# Reading an antibody interface with a DUF2623 family protein

The starting design is an antibody Fv whose heavy chain (HC) and light chain (LC) both rest on the target, a DUF2623 family protein from Enterobacteriaceae. All structures and binding effects here are computed, not measured, and may be mistaken.

Target: MKDHFGKGLMRGVELSEPCPVRMPARYCNDYTRGFVLGYCFQLEQKTGERKIAALEAGRLTRLYNLNRDIMAEFFTEYQSDRFVHYFNKGYAGG

Starting design: VH: QVQLVQSGAEVKKTGSSVKVSCKASGYNFIRHTMHWVRQAPGQALEWMGHFTPKYNVPKYNDKFKGRVTLTVDRSMSTAYMELSSLRSEDTAMYYCKTQIGTDEYWGQGTMVTVSS VL: DIVMTQSPDSLAVSLGERATINCKSSQSLLHESIGLTRLTWYQQKPGQPPKLLIYWASKRASGVPDRFSGSGSGTDFTLTISSLQAEDVAVYYCQNSLVLPYTFGQGTKVEIK

Structure prediction before any mutation:
């Protein structure tokens, strides 16, 4: 499969609309993971707040039925105790 | 037709404060971060800070530490920049701007002149 | 803070000739997780707000003519106007759009020779 993660990432970074309530079933997990990552990095950039991005990353991971541990691992380079805490909080509240 | 309309020019004395408004229309004001950028005459652009209405989150350039306050009025779709303890070097054109997707929209600018 | 340094400070170019503006950042502007370089170029004409030209180092904003291109990576960036037109007389700014505070370069004034 060519670069579905990268396509999802670009869609997430570019999104100017509210996040969709669900992803279409035809989109693979790679695309959806890319989308969540791109959107949440854009959200961090837009707000200047890692907490807000972490909460939303957790929420969308649950909303789109993505594996929590795999998604948390994508944030490893940026993870801190505070990020993981807010990620898990967003996941639980979602 | 996204539009940002700023308040009119201001003349202020040193030591006072100024509050510039930026009224937004044509987009979802709550979802998009408003930036403030200033430019002294003949000088470079200078980012002052931004405010994200959805999360009620301000961020500031530390250069202005303690002198800049960014707020919004959600019901009026209006952003405000207040600069206190004005100095002559604060004489500048003040702009608001927002980014929607990959597009940017700028206010017309508000000239603030600070004199002794 | 990331320091943005442009060169030259001013540039005079004959109509139809190439104009080249350089920008250096004191730190990399690459967002490694998403693979985007967060370097922005603005054009500003007298009495007007800045106009977005280039985002993510190389992407042209809506309505920007093909003669404008951005290139570079890491810390070294270039804005090129392939064939200068009269309407391109302006001051051009690069900006760090990766890390707060979003600092600008000092600007490069482009004039017709």
């Amino acid at each position: 499969m060519k670069d579905h993660f990268g396509k999802g990432l670009m869609r997430g970074v570019e999104l100017s609309e509210p996040c969709p309530v669900r992803m279409p079933a035809r989109y693979c997990n790679d695309y959806t993971r890319g989308f969540v990552l791109g959107y949440c990095f854009q959200l961090e950039q837009k707000t200047g707040e890692r907490k807000i991005a972490a909460l939303e990353a957790g929420r969308l991971t649950r909303l789109y039925n993505l594996n929590r541990d795999i998604m948390a691992e994508f944030f490893t380079e940026y993870q801190s105790d505070r990020f993981v805490h807010y990620f898990n909080k967003g996941y639980a509240g979602g | 037709q996204v539009q940002l309309v700023q308040s009119g020019a201001e003349v202020k004395k040193t030591g006072s404060s100024v509050k510039v408004s930026c009224k937004a229309s044509g987009y979802n004001f709550i979802r998009h971060t408003m930036h403030w950028v200033r430019q002294a005459p003949g000088q470079a652009l200078e980012w002052m800070g931004h405010f994200t209405p959805k999360y009620n989150v301000p961020k500031y350039n530390d250069k202005f530490k303690g002198r800049v306050t960014l707020t919004v009025d959600r019901s009026m779709s209006t952003a405000y920049m207040e600069l206190s303890s004005l100095r002559s070097e604060d004489t500048a054109m003040y702009y608001c701007k927002t980014q929607i997707g990959t597009d940017e929209y700028w206010g017309q600018g508000t000239m603030v002149t600070v004199s002794s | 803070d990331i320091v943005m340094t442009q060169s030259p400070d001013s540039l005079a170019v004959s109509l139809g000739e190439r104009a080249t503006i350089n920008c250096k950042s004191s730190q990399s502007l690459l967002h490694e997780s998403i693979g985007l370089t967060r370097l922005t170029w603005y054009q500003q004409k007298p009495g007007q707000p800045p106009k977005l030209l280039i985002y993510w180092a190389s992407k042209r904003a809506s309505g920007v003519p093909d003669r404008f291109s951005g290139s570079g990576s890491g810390t070294d960036f270039t804005l090129t106007i392939s064939s200068l037109q009269a309407e391109d007389v302006a001051v051009y700014y690069c900006q760090n759009s990766l890390v707060l505070p979003y600092t600008f370069g000092q600007g490069t004034k482009v004039e017709i020779k």

Numbering runs sequentially along each chain. Binder residues carry HC or LC, and unprefixed residues belong to the target.

HC Thr33 and HC His50 hydrogen-bond to the backbone of Lys46, HC Tyr55 lies against Leu43, Thr47 and Ile52, and HC Lys59 forms a salt bridge with Glu49. HC Arg31 reaches the loop from Ser16 to Pro18. The light chain covers Leu9, Met10, Val13 and Phe41 and hydrogen-bonds to Gln45.

Each design is built on and compared with the best design so far, initially this one.

## Design 1

Q: Is it true that HC Y55E + HC G101K would leave predicted binding unaffected?

A: No, it drops sharply, and both mutations are discarded. HC Tyr55 covers Leu43, Thr47 and Ile52, a largely nonpolar patch likely to suit glutamate poorly. HC Gly101 only grazes Glu14 and Ser16. The variant has no reliable pose, so its contacts cannot settle the cause.

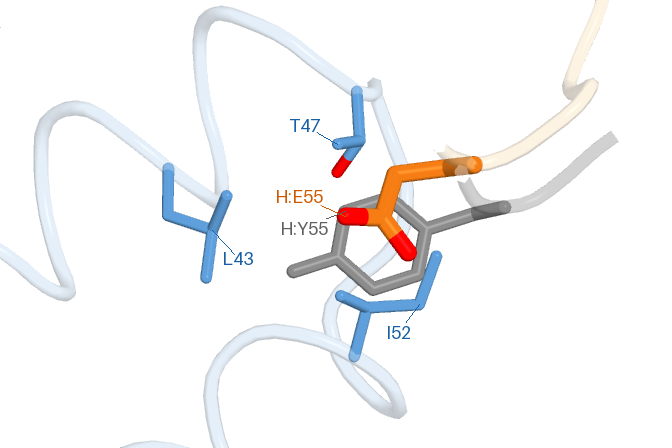
HC Y55E beside target Leu43, Thr47 and Ile52, with the old side chain gray, the new one orange and target residues blue. Throughout, dashed lines are the polar contacts of just the one model drawn; the text counts only contacts that most of the models share.

## Design 2

Q: True or false: HC Y55P + LC I34V would boost predicted affinity.

A: False; it falls steeply, and the starting design stays. Proline lacks the broad ring of HC Tyr55 and constrains the backbone, while valine shortens LC Ile34, which touches Leu9 and Phe41. Either could cost nonpolar contact, but no dependable pose emerges to check this.

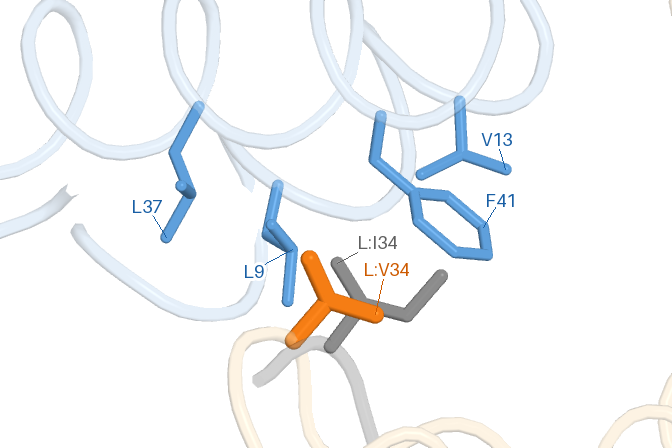
LC I34V with target Leu9, Val13, Leu37 and Phe41.

## Design 3

Q: Verdict on HC T33G + LC H31L?

A: Strongly detrimental in the prediction, so neither is kept. Glycine removes the hydroxyl of HC Thr33, the residue bonded to the Lys46 backbone, and leucine replaces the LC His31 ring against Phe41. The lost bond is a plausible cause, though the variant cannot be placed with confidence.

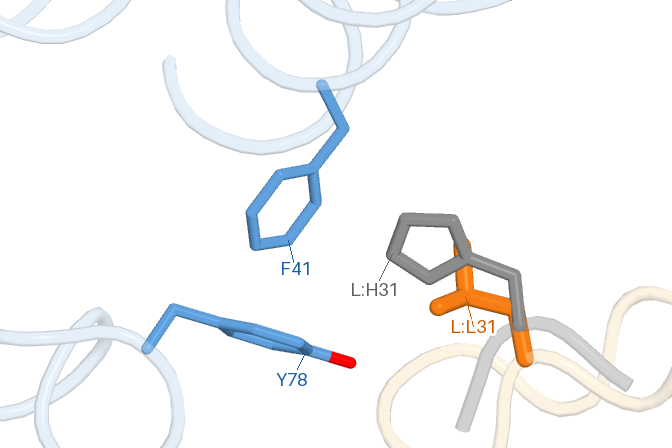
LC H31L, laid onto the earlier design's pose, with target Phe41 and Tyr78.

## Design 4

Q: Is it true that HC H32Q + LC R38M would leave modelled binding unchanged?

A: No, it rises, and this becomes the best design so far. HC His32 merely brushes Ser16, whereas glutamine hydrogen-bonds to Lys46. LC Met38 keeps the arginine's contact with Gln45 and adds Phe41, which LC Ser33 releases. Uncharged methionine plausibly suits that aromatic neighbor, but either mutation could supply the gain.

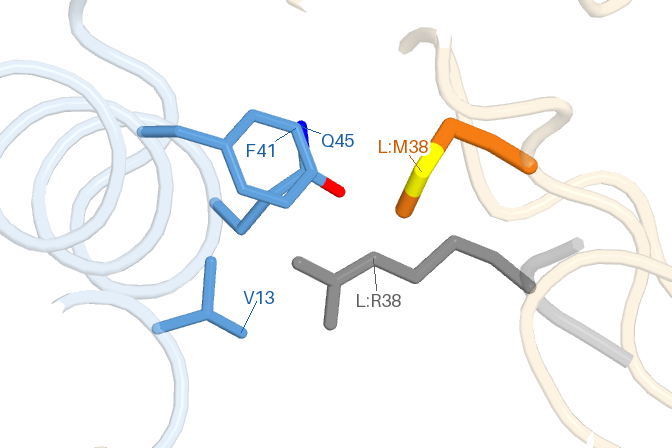
LC R38M with target Val13, Phe41 and Gln45.

## Design 5

Q: True or false: HC K59Y + HC G101F would raise computed affinity.

A: False; it plunges, and design 4 stays. Tyrosine cannot reproduce the salt bridge from HC Lys59 to Glu49. Phenylalanine adds bulk where HC Gly101 scarcely meets Glu14. Lost charge pairing and crowding both remain guesses without a trustworthy pose.

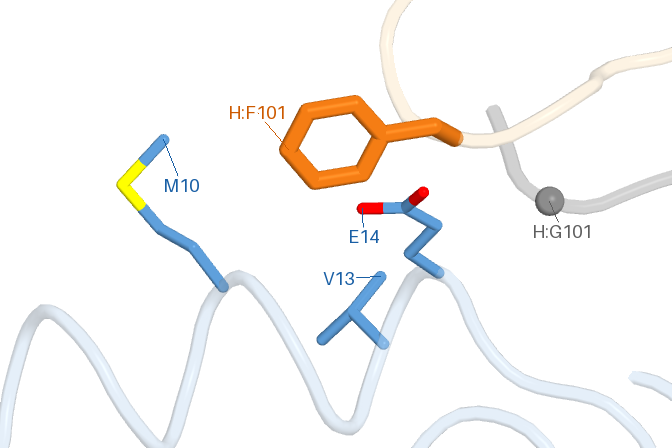
HC G101F with target Met10, Val13 and Glu14.

## Design 6

Q: Verdict on HC R31N?

A: Predicted to be neutral, so it is not adopted. HC Arg31 leans on Pro18, while the asparagine instead bonds to Lys46 through its own backbone. HC His50 loses its bond to the Lys46 backbone, so gains and losses may cancel.

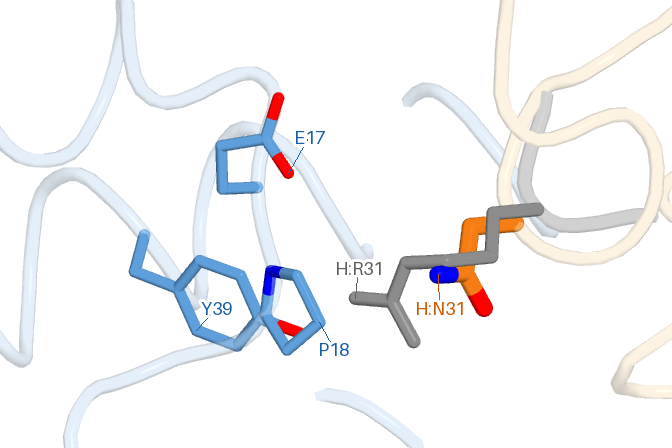
HC R31N with target Glu17, Pro18 and Tyr39.

## Design 7

Q: Is it true that LC W56I would leave predicted binding unaffected?

A: Yes, essentially, and design 4 stays. LC Trp56 covers Met10 and Val13, while the smaller isoleucine reaches only Met10. New contacts may compensate: LC Leu36 meets Leu9, and Glu14 gains a hydrogen bond from LC Tyr55 and a salt bridge from LC Lys59.

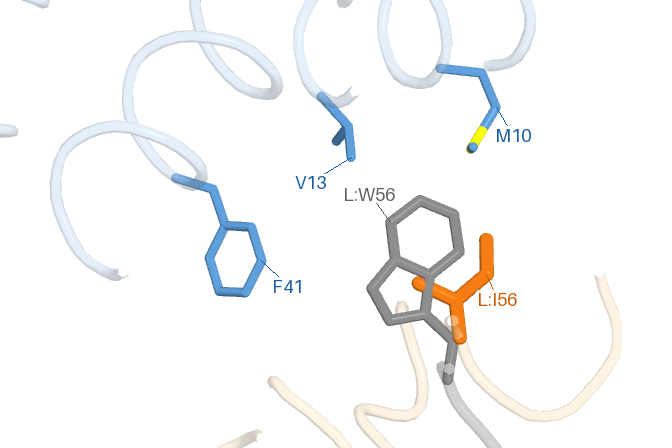
LC W56I with target Met10, Val13 and Phe41.

## Design 8

Q: True or false: HC T52H + HC G101N would boost modelled affinity.

A: True, it goes up, and both are carried forward. HC Thr52, by now bonded to the Lys46 backbone, gives way to a histidine resting on Lys46 and Thr47. HC His50 loses its Lys46 bond and Thr47 contact. Where glycine only skims Glu14, HC Asn101 hydrogen-bonds to Ser16, with the backbones of both taking part. An amide suits exposed loop backbone, though its share of the gain is not isolated.

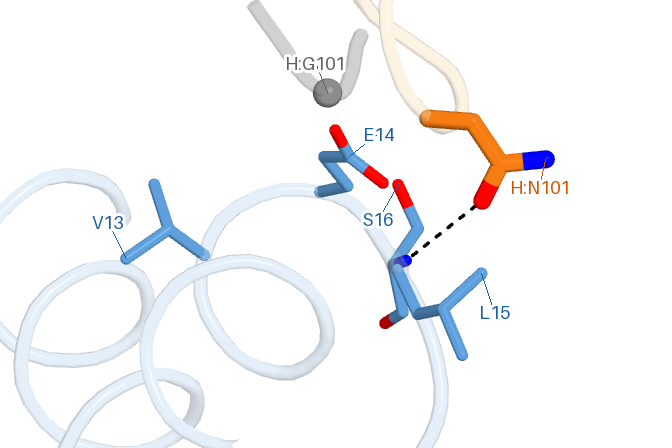
HC G101N with target Val13, Glu14, Leu15 and Ser16.

## Design 9

Q: Verdict on HC R31N, now added to design 8?

A: Beneficial in the prediction, making this the best design so far. HC Arg31 here touches Glu17. Asparagine settles on Pro18 instead, and HC Asn101 gains a hydrogen bond to Glu17. The shorter side chain may free Glu17 for a partner that design 6 lacks, which would explain the different outcome.

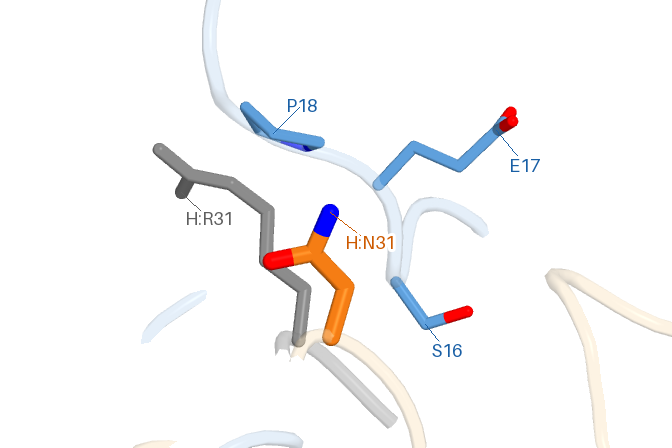
HC R31N with target Ser16, Glu17 and Pro18.

## Design 10

Q: Is it true that HC N31S + LC H31N would leave computed binding unchanged?

A: No, it drops, and design 9 stays. HC Ser31 trades Pro18 for a hydrogen bond to Glu17. HC Asn28 also bonds to Glu17, while HC Asn101 loses its bond there. LC Asn31 touches Phe41, where the histidine now has no steady contact. More contacts need not help, and the cause is unclear.

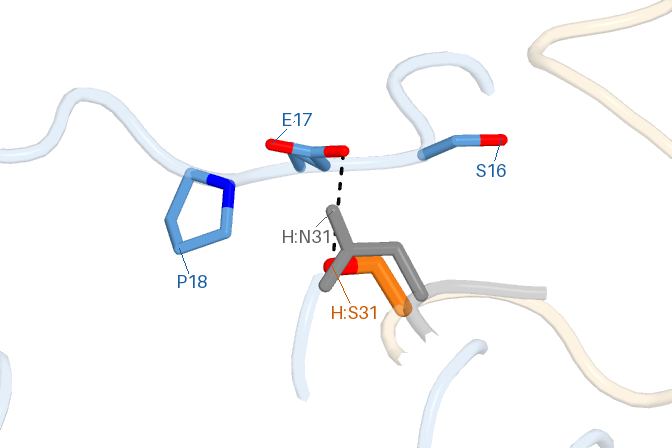
HC N31S with target Ser16, Glu17 and Pro18.

## Design 11

Q: True or false: HC Q32S would increase predicted affinity.

A: False; it goes down, so glutamine stays. In design 9, HC Gln32 lies against Ser16 and bonds to its backbone and side chain. Serine, probably too short, holds no lasting contact. The bond from HC Asn101 to Glu17 also disappears.

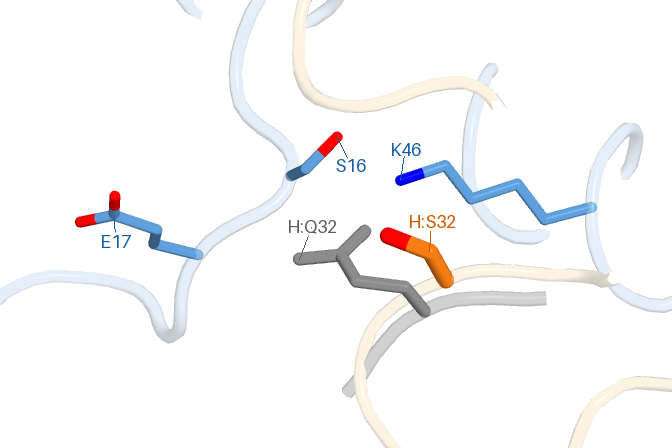
HC Q32S with target Ser16, Glu17 and Lys46.

## Design 12

Q: Verdict on HC T33V + HC N101R?

A: Predicted to be highly detrimental, and neither is kept. HC Val33 still touches Lys46 but lacks threonine's hydroxyl for bonding to its backbone. HC Arg101 forms a salt bridge with Glu17, yet loses asparagine's Leu15 contact and bond to the Ser16 backbone. HC Asn31 leaves Pro18, and HC Gln32 loses a Ser16 bond. The new charge pair apparently cannot offset these losses.

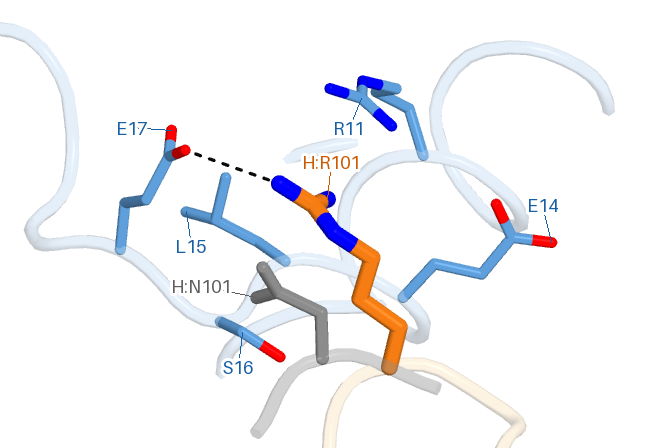
HC N101R with target Arg11, Glu14, Leu15, Ser16 and Glu17.

## Design 13

Q: Is it true that HC I100Q would leave modelled binding unaffected?

A: No, it weakens, so isoleucine stays. HC Ile100 rests against Glu17, whereas glutamine hardly reaches Ser16. HC Asn31 loses Pro18, and HC Gln32 and HC Asn101 each lose a Ser16 bond. The branched nonpolar side chain may brace its polar neighbors.

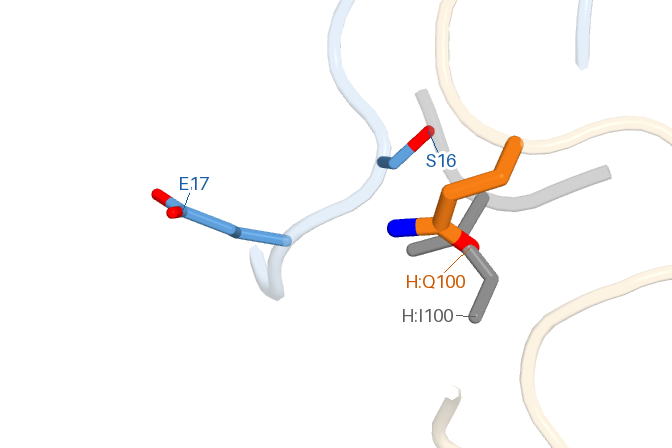
HC I100Q with target Ser16 and Glu17.

## Design 14

Q: True or false: HC H50L + LC I34F would boost computed affinity.

A: False; it falls a long way, and design 9 stays. HC His50 sits against Lys46, while leucine only grazes Gln45, Lys46 and Thr47. LC Phe34 keeps Leu9 and Phe41 and adds Leu37, and LC Leu36 gains Phe41. A poorer fit at HC position 50 or strain from the larger ring could be responsible, but the contacts do not explain so large a drop.

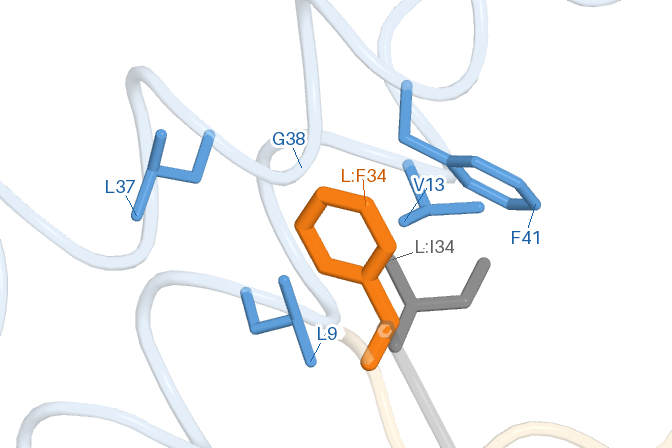
LC I34F with target Leu9, Val13, Leu37, Gly38 and Phe41.

## Design 15

Q: Verdict on HC N101S + HC T102L?

A: Detrimental in the prediction, so both are dropped. HC Ser101 bonds to the Glu14 backbone, giving up asparagine's contacts with Leu15, Ser16 and Glu17. HC Leu102 touches Glu14 as threonine does. Contacts from HC Asn31 to Pro18 and HC His50 to Lys46 vanish, along with one HC Gln32 bond to Ser16. A loosened hold on the loop is a plausible explanation.

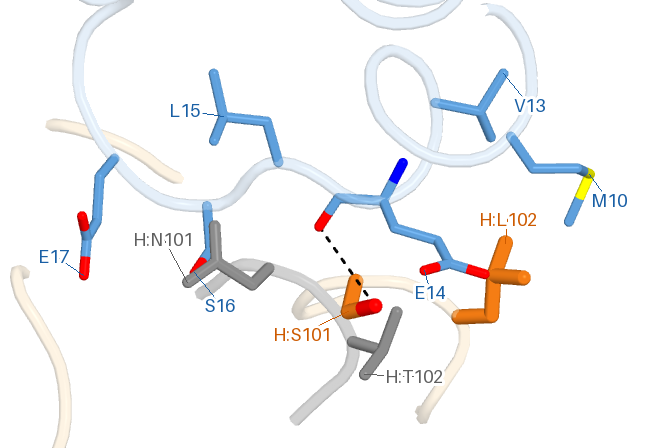
HC N101S + HC T102L with target Met10, Val13, Glu14, Leu15, Ser16 and Glu17.

## What this target wants from a binder

Design 9 is the best overall, carrying HC R31N + HC H32Q + HC T52H + HC G101N + LC R38M. It is predicted to bind far better than the starting design, with a confidently modelled interface.

Final design: VH: QVQLVQSGAEVKKTGSSVKVSCKASGYNFINQTMHWVRQAPGQALEWMGHFHPKYNVPKYNDKFKGRVTLTVDRSMSTAYMELSSLRSEDTAMYYCKTQINTDEYWGQGTMVTVSS VL: DIVMTQSPDSLAVSLGERATINCKSSQSLLHESIGLTMLTWYQQKPGQPPKLLIYWASKRASGVPDRFSGSGSGTDFTLTISSLQAEDVAVYYCQNSLVLPYTFGQGTKVEIK

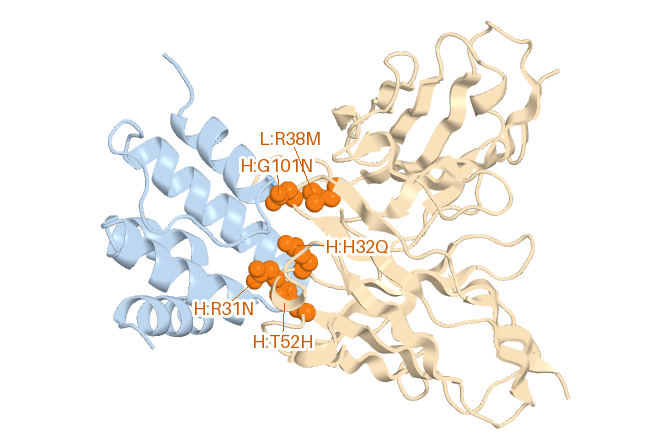
The final complex, with the target pale blue, the binder pale orange and side chains that differ from the start as orange spheres.

At the target's Leu15 to Pro18 loop, the predictions favor neutral amides: HC Gln32 and HC Asn101 for hydrogen bonds, and HC Asn31 against Pro18, with nonpolar HC Ile100 alongside. Single mutations support HC Gln32, HC Ile100 and, in this setting, HC Asn31.

Around Lys46, they favor keeping the hydroxyl of HC Thr33 and the rings of HC His50 and HC His52. Nearby, aromatic HC Tyr55 covers Leu43, Thr47 and Ile52, and positive HC Lys59 pairs with Glu49. These preferences are less certain because they come from paired mutations.

On the helical patch of Leu9, Met10, Val13 and Phe41, the favored design places nonpolar LC Ile34, LC Leu36 and LC Trp56, with isoleucine tolerated at the last position. LC Tyr102 bonds to the Gln45 backbone.

The predictions argue against shortening HC Gln32 to serine or making HC Ile100 polar. More tentatively, they discourage removing the HC Thr33 hydroxyl, the HC Tyr55 ring or the HC Lys59 charge, and putting a large side chain at HC position 101.